# A nanobody against the HTH cro/C1-type domain-containing protein from Bacillaceae

Target, numbered sequentially: MSSKLTEFGRMTRKLRVEHDEYLKDMAGHLGVTPAYLSAVERGQRNAPYEWVGLLQIAYGLTHDVAERLKQALAESRAYAKLDISHLSAGDRRFMELIAERLQSFDEEER

Starting nanobody, also numbered sequentially: QVQLQESGGGLVQPGGSLRLSCAASGSISSVNLMGWYRQTPGNQRELVATISGGGRTLYADSLKGRFTISRENAENTVYLQMNSLKPEDTAIYYCKYSELDRSDDLLHYWGQGTQVTVSS

The predicted pose of the binder on its target:
Amino acid sequence: MSSKLTEFGRMTRKLRVEHDEYLKDMAGHLGVTPAYLSAVERGQRNAPYEWVGLLQIAYGLTHDVAERLKQALAESRAYAKLDISHLSAGDRRFMELIAERLQSFDEEER
Amino acid sequence: QVQLQESGGGLVQPGGSLRLSCAASGSISSVNLMGWYRQTPGNQRELVATISGGGRTLYADSLKGRFTISRENAENTVYLQMNSLKPEDTAIYYCKYSELDRSDDLLHYWGQGTQVTVSS
């Protein structure tokens, strides 16, 4: 089962299609590898908020689109932060199971 | 593991020029991004310009072609040439370096900041 794209990842993929760019091109704008960018898009790694500014400049985003992108990234970061702080009993061995369980709680979003 | 040394700030009259530099030292990854941000009191840092190890550049629209970022890879040094400076350009300018390390962790480093003051 492949990981589901985050809302951030759906937006970045749409930007690449709209601008006739590939994953590697966007990764270049961000100073990362294509593999790293793909992992962020699938919620497997976090991204700094500075990426919103980089993407806004690289793709000429309007204020409204940039705000939606920032919100999508904030939702991903808030999910990961809430996940850690709520379950920070200190045991790293639980993280894989807990992440799967928390993704189930979020499945209302389609 | 990475240290940043900024220089080149100072006081300049409107219409003048400054050249900022930022040297990154230590264990430097081949996958990296260097750039400049600036900040005025009470506001968030805003992007000015970036340049990748491969030379890909981005510039904030507000610069209107007045600033040029360049890079000397042999010394891992980034430069910001700032021309036609305006009082609105007064800010603390921060060098930023980010990289993917061998474990594919994204690491971020910020310089201490250098003051640029454009005074009429």

Everything said here about structure and binding was inferred by computation; none of it was observed in an experiment.

## CDR3, CDR2 and the approach to Arg45

The first mutant carried tyrosine in place of Leu107, in the binder's CDR3, and it was far less likely to bind, by the model. The starting design therefore remained the template. Leu107 had made no steady contact with the target, and the mutant could not be placed with any confidence, so contacts don't explain the drop. Perhaps the bulkier, aromatic side chain disturbed the loop around it.

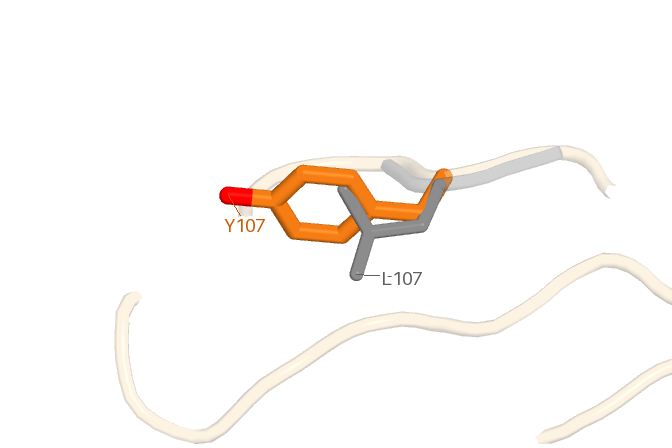
Close-up of tyrosine in place of the binder's Leu107, with the old side chain in gray and the new one in orange; no residue of the target, which would be blue, is close enough to be drawn. Each close-up shows one of several predicted models, with close polar atoms joined by dashes; the description keeps to bonds found in a majority of the models.

The second mutant had serine in place of Gly53, in CDR2. This substitution was predicted to diminish binding severely, and the template was kept. Gly53 had no steady partner on the target either, and the model gave no trustworthy pose for the mutant. One possible reading is that even a small added side chain was unwelcome in this part of the loop.

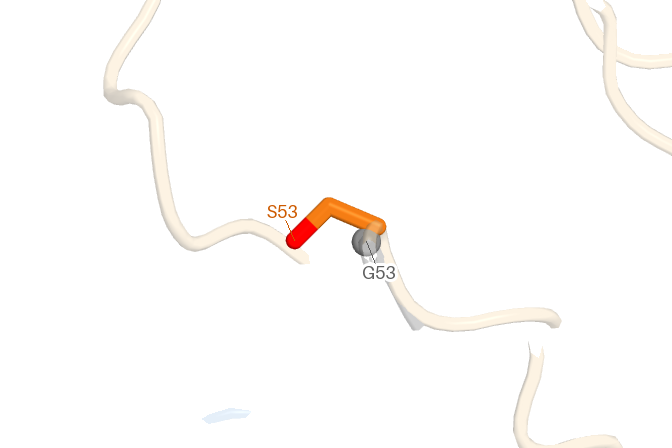
Close-up of serine in place of the binder's Gly53, with no target residue near enough to be drawn.

Next came glycine in place of Asp104, in CDR3. Predicted affinity fell sharply, and the template did not change. In the template, the backbone of Asp104 formed a hydrogen bond with the target's Arg45. Glycine has a backbone too, so the substitution did not remove that option outright, but it did remove the side chain, which may have left the loop too flexible to hold its shape. No reliable pose came back to test the idea.

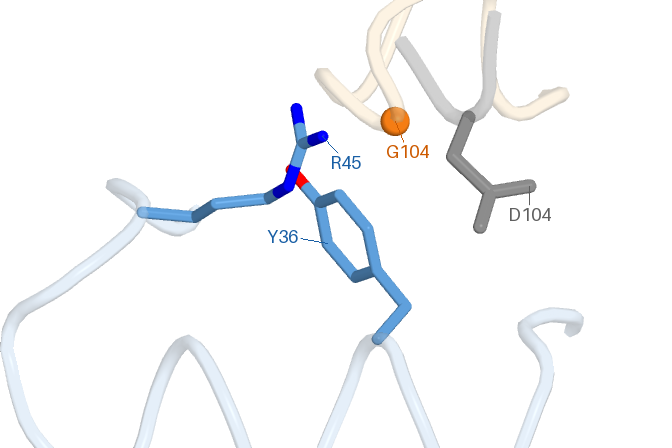
Close-up of glycine in place of the binder's Asp104, near the target's Tyr36 and Arg45.

## All three loops around the helix ends

One mutant changed three neighbors in CDR1: serine in place of Val31, tyrosine in place of Asn32 and tyrosine in place of Leu33. The modelled interaction became much weaker, and the template stood. Before the change, Val31 had packed against the target's Val32 and Thr33, Leu33 had packed against Gly31, and Asn32 had only brushed Gly31. The mutant's pose was too uncertain to show what replaced these contacts. Serine is smaller and more polar than valine, which may have cost some nonpolar packing, but the three changes can't be separated here.

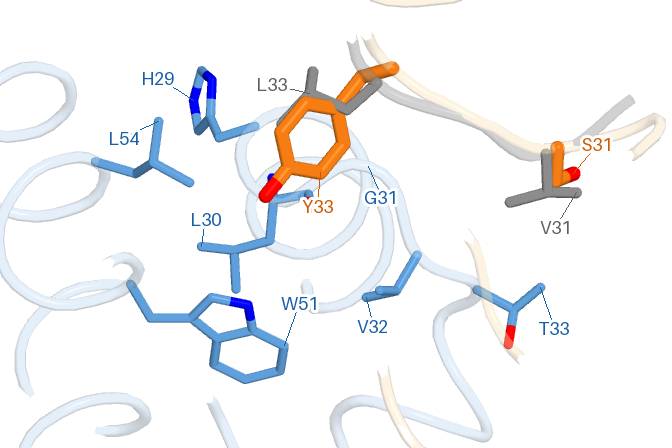
Close-up of tyrosine in place of Leu33 and serine in place of Val31 on the binder, near the target's Gly31, Val32, Thr33 and Leu54.

Another triple mutant altered CDR2, with valine in place of Thr50, alanine in place of Arg56 and methionine in place of Leu58. By the model, it was far less likely to bind than the template, which carried on unchanged. Thr50 had touched the target's Leu54; Arg56 had lain against Gly28 and His29; Leu58 had packed against Leu54, Ile57 and Ala58. The model was unsure where the mutant sat. Alanine is much shorter than arginine and may have given up contact at Gly28 and His29, though this mutant alone could not say which substitution mattered.

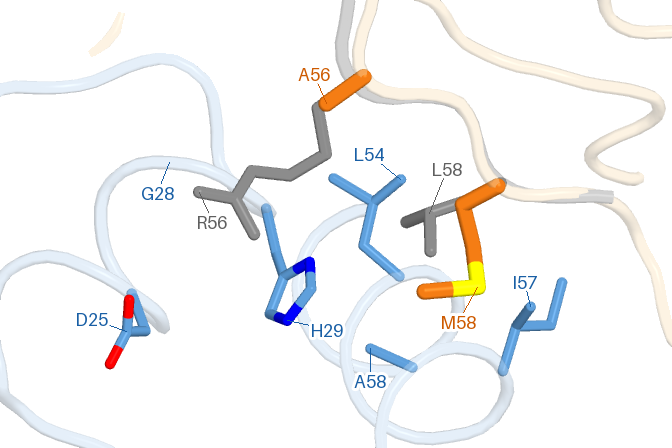
Close-up of methionine in place of Leu58 and alanine in place of Arg56 on the binder, near the target's Gly28, His29, Leu54, Ile57 and Ala58.

Back in CDR3, a single substitution put phenylalanine in place of Leu100. It was predicted to weaken binding by a large margin, so the template stayed. Leu100 had packed against the target's Val32, Thr33 and Tyr36. Phenylalanine is also nonpolar, so a loss of greasy character is not the likely cause; its larger aromatic ring may simply have been too big for the space. The pose was again not dependable.

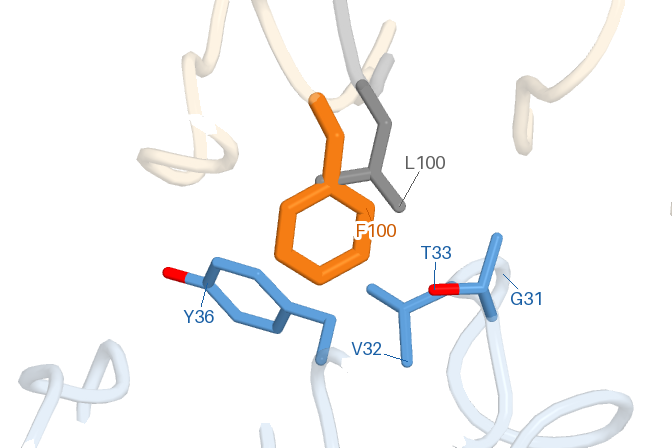
Close-up of phenylalanine in place of the binder's Leu100, near the target's Gly31, Val32, Thr33 and Tyr36.

The following mutant carried only methionine in place of Leu58, one of the three CDR2 changes seen earlier. Predicted affinity dropped steeply, and the template was retained. So this substitution was enough by itself for a large predicted loss, whatever the other two contributed. Leu58 had packed against the target's Leu54, Ile57 and Ala58, and methionine's longer side chain may have fitted them less well. No confident placement was available to check.

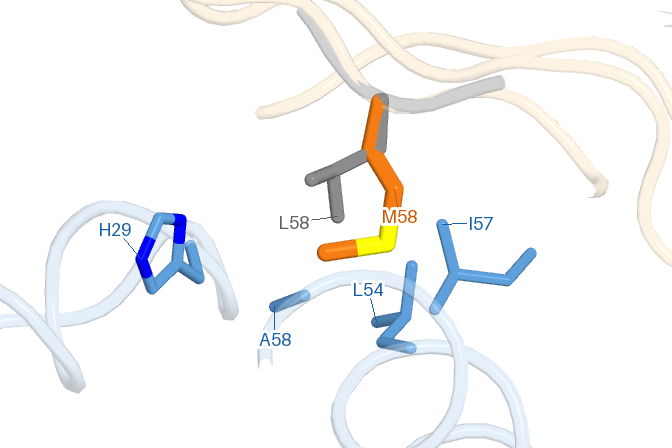
Close-up of methionine in place of the binder's Leu58, near the target's His29, Leu54, Ile57 and Ala58.

## The edge of CDR2 and the end of CDR3

Leucine in place of Tyr59, at the edge of CDR2, gave a mutant that was more likely to bind, by the model, and it became the new template. Both side chains only grazed the target's Ile57. Elsewhere, the binder's Leu33 gained packing against Leu54, while Leu58 lost its contact with Ile57. A smaller, purely nonpolar side chain may have suited the surroundings of Ile57 better than tyrosine did.

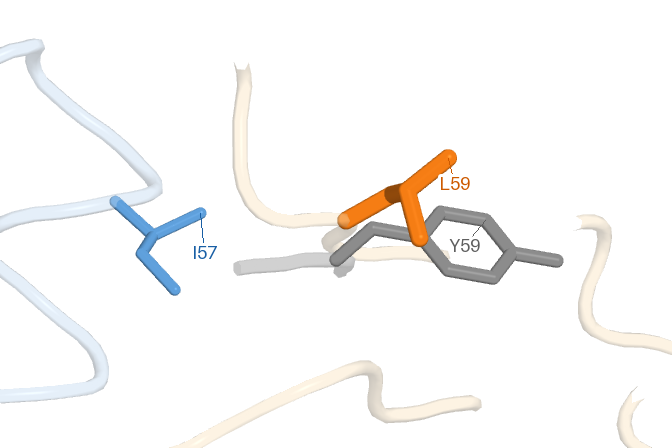
Close-up of leucine in place of the binder's Tyr59, near the target's Ile57.

With that change in place, the next mutant had glycine in place of His108, near the end of CDR3. The substitution was predicted to boost binding, and it too was carried forward. His108 had packed against the target's Pro48, and glycine made no steady contact at all. The contacts alone would not have suggested a gain; they imply only that the packing on Pro48 was dispensable.

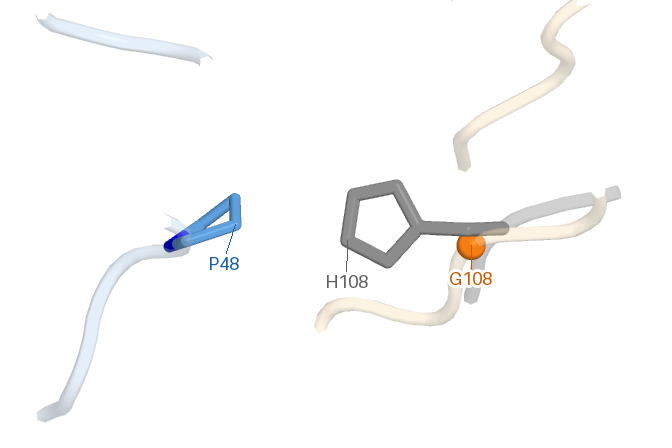
Close-up of glycine in place of the binder's His108, near the target's Pro48.

## CDR1 over Gly31, with CDR2 alongside

Arginine in place of Leu33, in CDR1, was predicted to diminish binding greatly, and the template was left as it was. By this stage Leu33 packed against both Gly31 and Leu54 of the target. A long, positively charged side chain was probably a poor substitute for leucine beside nonpolar Leu54. The model offered no firm pose for the mutant.

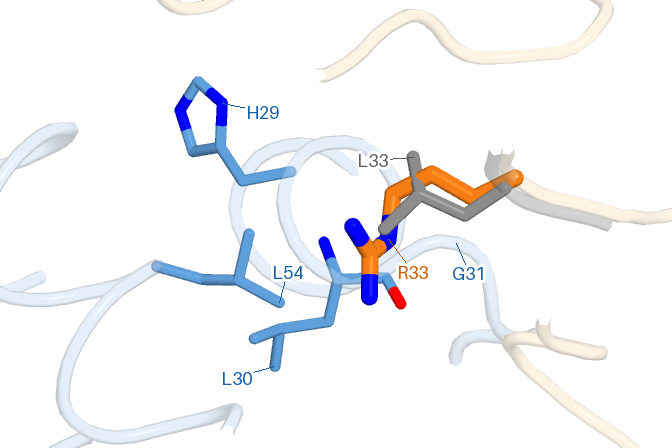
Close-up of arginine in place of the binder's Leu33, near the target's His29, Leu30, Gly31 and Leu54.

A gentler-looking triple mutant combined isoleucine in place of Val31, isoleucine in place of Leu33 and lysine in place of Arg56. The modelled interaction was nonetheless much weaker, and the template remained. Ile31 kept its packing on the target's Val32 and Thr33, and Lys56 kept Gly28 and His29. Ile33 held on to Gly31 but lost Leu54. That lost contact may have contributed, since isoleucine carries its bulk differently from leucine, but the three substitutions were never separated.

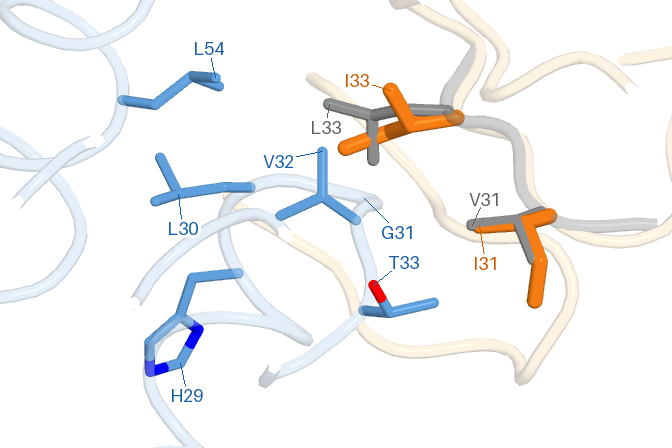
Close-up of isoleucine in place of both Leu33 and Val31 on the binder, near the target's Gly31, Val32, Thr33 and Leu54.

Three scattered changes came next: threonine in place of Ile28 in CDR1, isoleucine in place of Arg56 in CDR2 and glutamine in place of Glu99 in CDR3. Predicted affinity rose, and all three joined the template. Positions 28 and 99 had no steady target contact before or after. Ile56 packed against the target's Gly28 and His29, just as Arg56 had, so a nonpolar side chain could evidently fill that role without a positive charge. The contacts don't show which substitution brought the gain.

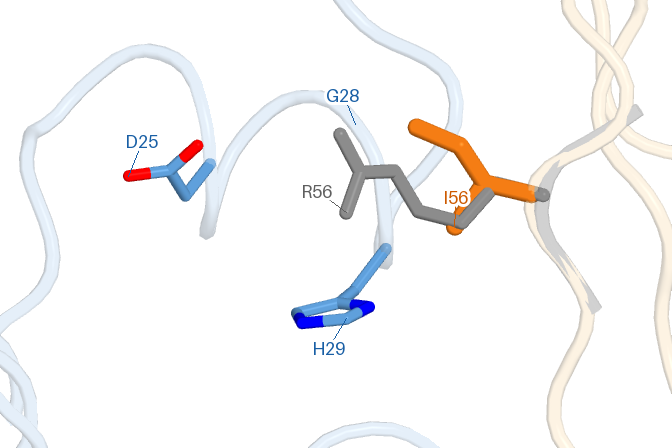
Close-up of isoleucine in place of the binder's Arg56, near the target's Asp25, Gly28 and His29.

## The far side of CDR2, and Arg45 again

Phenylalanine in place of Leu59 made the mutant less likely to bind, by the model, and the template held. Like leucine, phenylalanine only skimmed the target's Ile57, but Thr50 nearby lost its packing against Leu54. The larger aromatic ring may have pushed CDR2 slightly out of place.

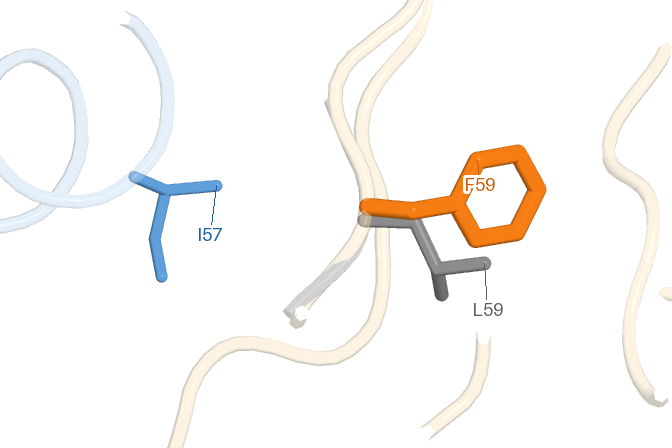
Close-up of phenylalanine in place of the binder's Leu59, near the target's Ile57.

A further triple mutant restored tyrosine in place of Leu59 and added asparagine in place of Asp104 and arginine in place of Asp105. It was predicted to bind far more weakly, and the template did not move. Asp105 had formed a salt bridge with the target's Arg45. Arginine there would set positive charge against positive charge, a plausible reason for much of the loss, although the substitutions came together and the pose was unclear.

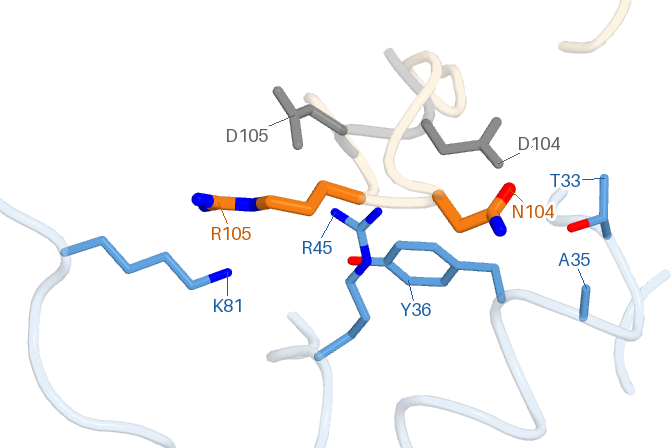
Close-up of asparagine in place of Asp104 and arginine in place of Asp105 on the binder, near the target's Tyr36, Arg45 and Lys81.

Phenylalanine in place of Leu58 also brought a large fall in predicted affinity, leaving the template in force. Leu58 now packed against the target's His29, Leu54 and Ala58; Phe58 met His29, Ile57 and Ala58 instead. The whole pose shifted, and Val31, Leu33 and Ile56 lost contacts with Thr33, Gly31 and Gly28 respectively. The ring was probably too large for leucine's place.

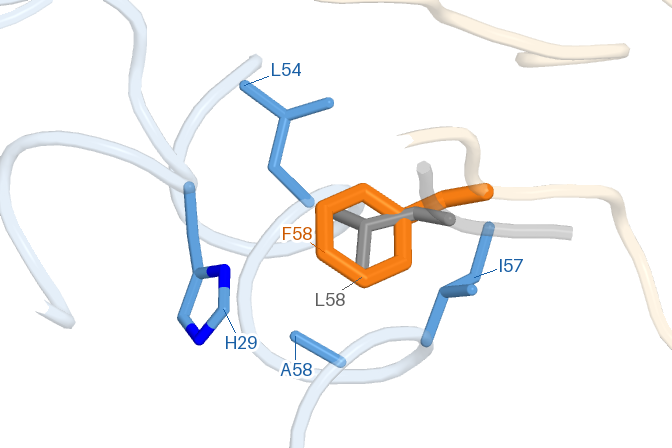
Close-up of phenylalanine in place of the binder's Leu58, near the target's His29, Leu54, Ile57 and Ala58.

## CDR1 and CDR3 around Val32

Threonine in place of Leu33 was predicted to cut binding heavily, and the template was kept. Leu33 had packed against the target's Leu30, Gly31 and Leu54, whereas Thr33 scarcely reached Gly31. The binder's Val31 also lost Val32 and Thr33. A smaller, more polar side chain apparently could not fill leucine's place.

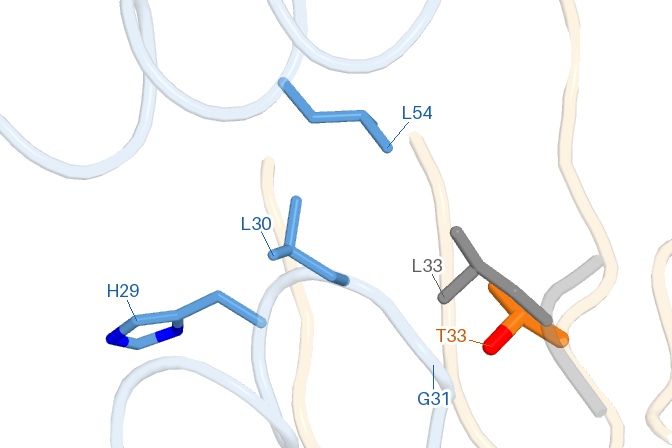
Close-up of threonine in place of the binder's Leu33, near the target's His29, Leu30, Gly31 and Leu54.

Asparagine in place of Asp104, now tested alone, left predicted binding about level, and the template was not replaced. The backbone hydrogen bond to the target's Arg45 survived. Asparagine is close to aspartate in size but uncharged, so the negative charge at this position seemed unnecessary.

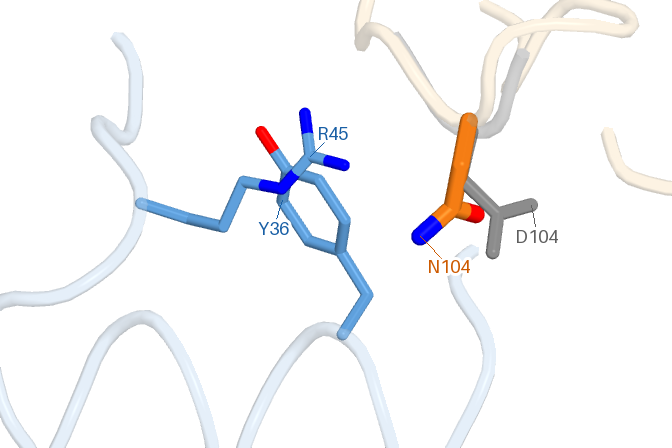
Close-up of asparagine in place of the binder's Asp104, near the target's Tyr36 and Arg45.

Isoleucine in place of Leu100 was likewise predicted to bind about as well as the template, which stayed. Ile100 kept the target's Val32 and Tyr36 but lost Thr33. Another nonpolar side chain of similar size seemed to serve nearly as well.

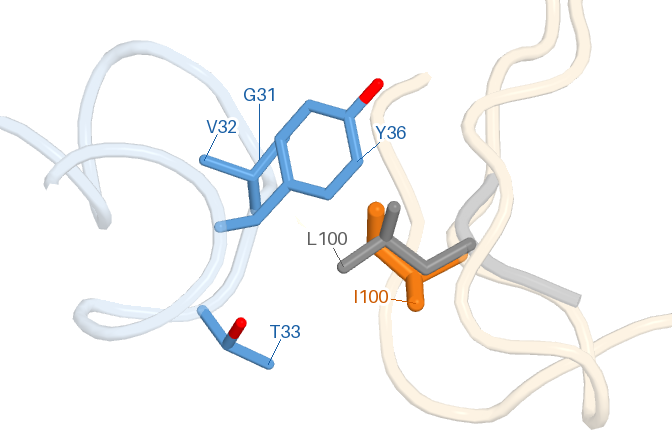
Close-up of isoleucine in place of the binder's Leu100, near the target's Gly31, Val32, Thr33 and Tyr36.

The strongest design by prediction was thus the template that already held threonine at 28, isoleucine at 56, leucine at 59, glutamine at 99 and glycine at 108. It was predicted to bind far better than the starting nanobody, with a confidently modelled interface.

Final nanobody: QVQLQESGGGLVQPGGSLRLSCAASGSTSSVNLMGWYRQTPGNQRELVATISGGGITLLADSLKGRFTISRENAENTVYLQMNSLKPEDTAIYYCKYSQLDRSDDLLGYWGQGTQVTVSS

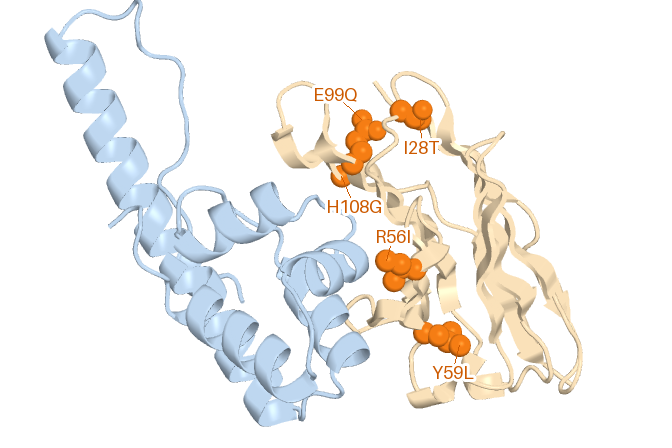
The whole final complex, with the target in pale blue, the binder in pale orange and the side chains that differ from the start as orange spheres.

## What this target wants from a binder

The predictions favored a nonpolar center. Leucine at 33 and 58 looked most demanding: arginine or threonine at 33, and methionine or phenylalanine at 58, each brought a large predicted loss alone. Position 100 wanted a mid-sized nonpolar side chain, leucine or isoleucine, rather than phenylalanine. Val31 and Leu106 also packed against the target in the final model, but neither was tested by itself.

Around that center, leucine was favored over tyrosine or phenylalanine at 59. Isoleucine at 56 could cover the target's Gly28 and His29, though its share of the gain is unknown. Near Arg45, aspartate or asparagine served at 104 but glycine did not, and keeping the negative charge of Asp105 looked prudent, with the evidence against arginine coming only from a combined mutant.

Lastly, the predictions advised care with residues that barely meet the target. Changes at Gly53 and Leu107 were costly without any steady contact to lose, while His108 gave up a contact and the prediction improved. For this target, shape and fit seemed to count for more than the number of contacts.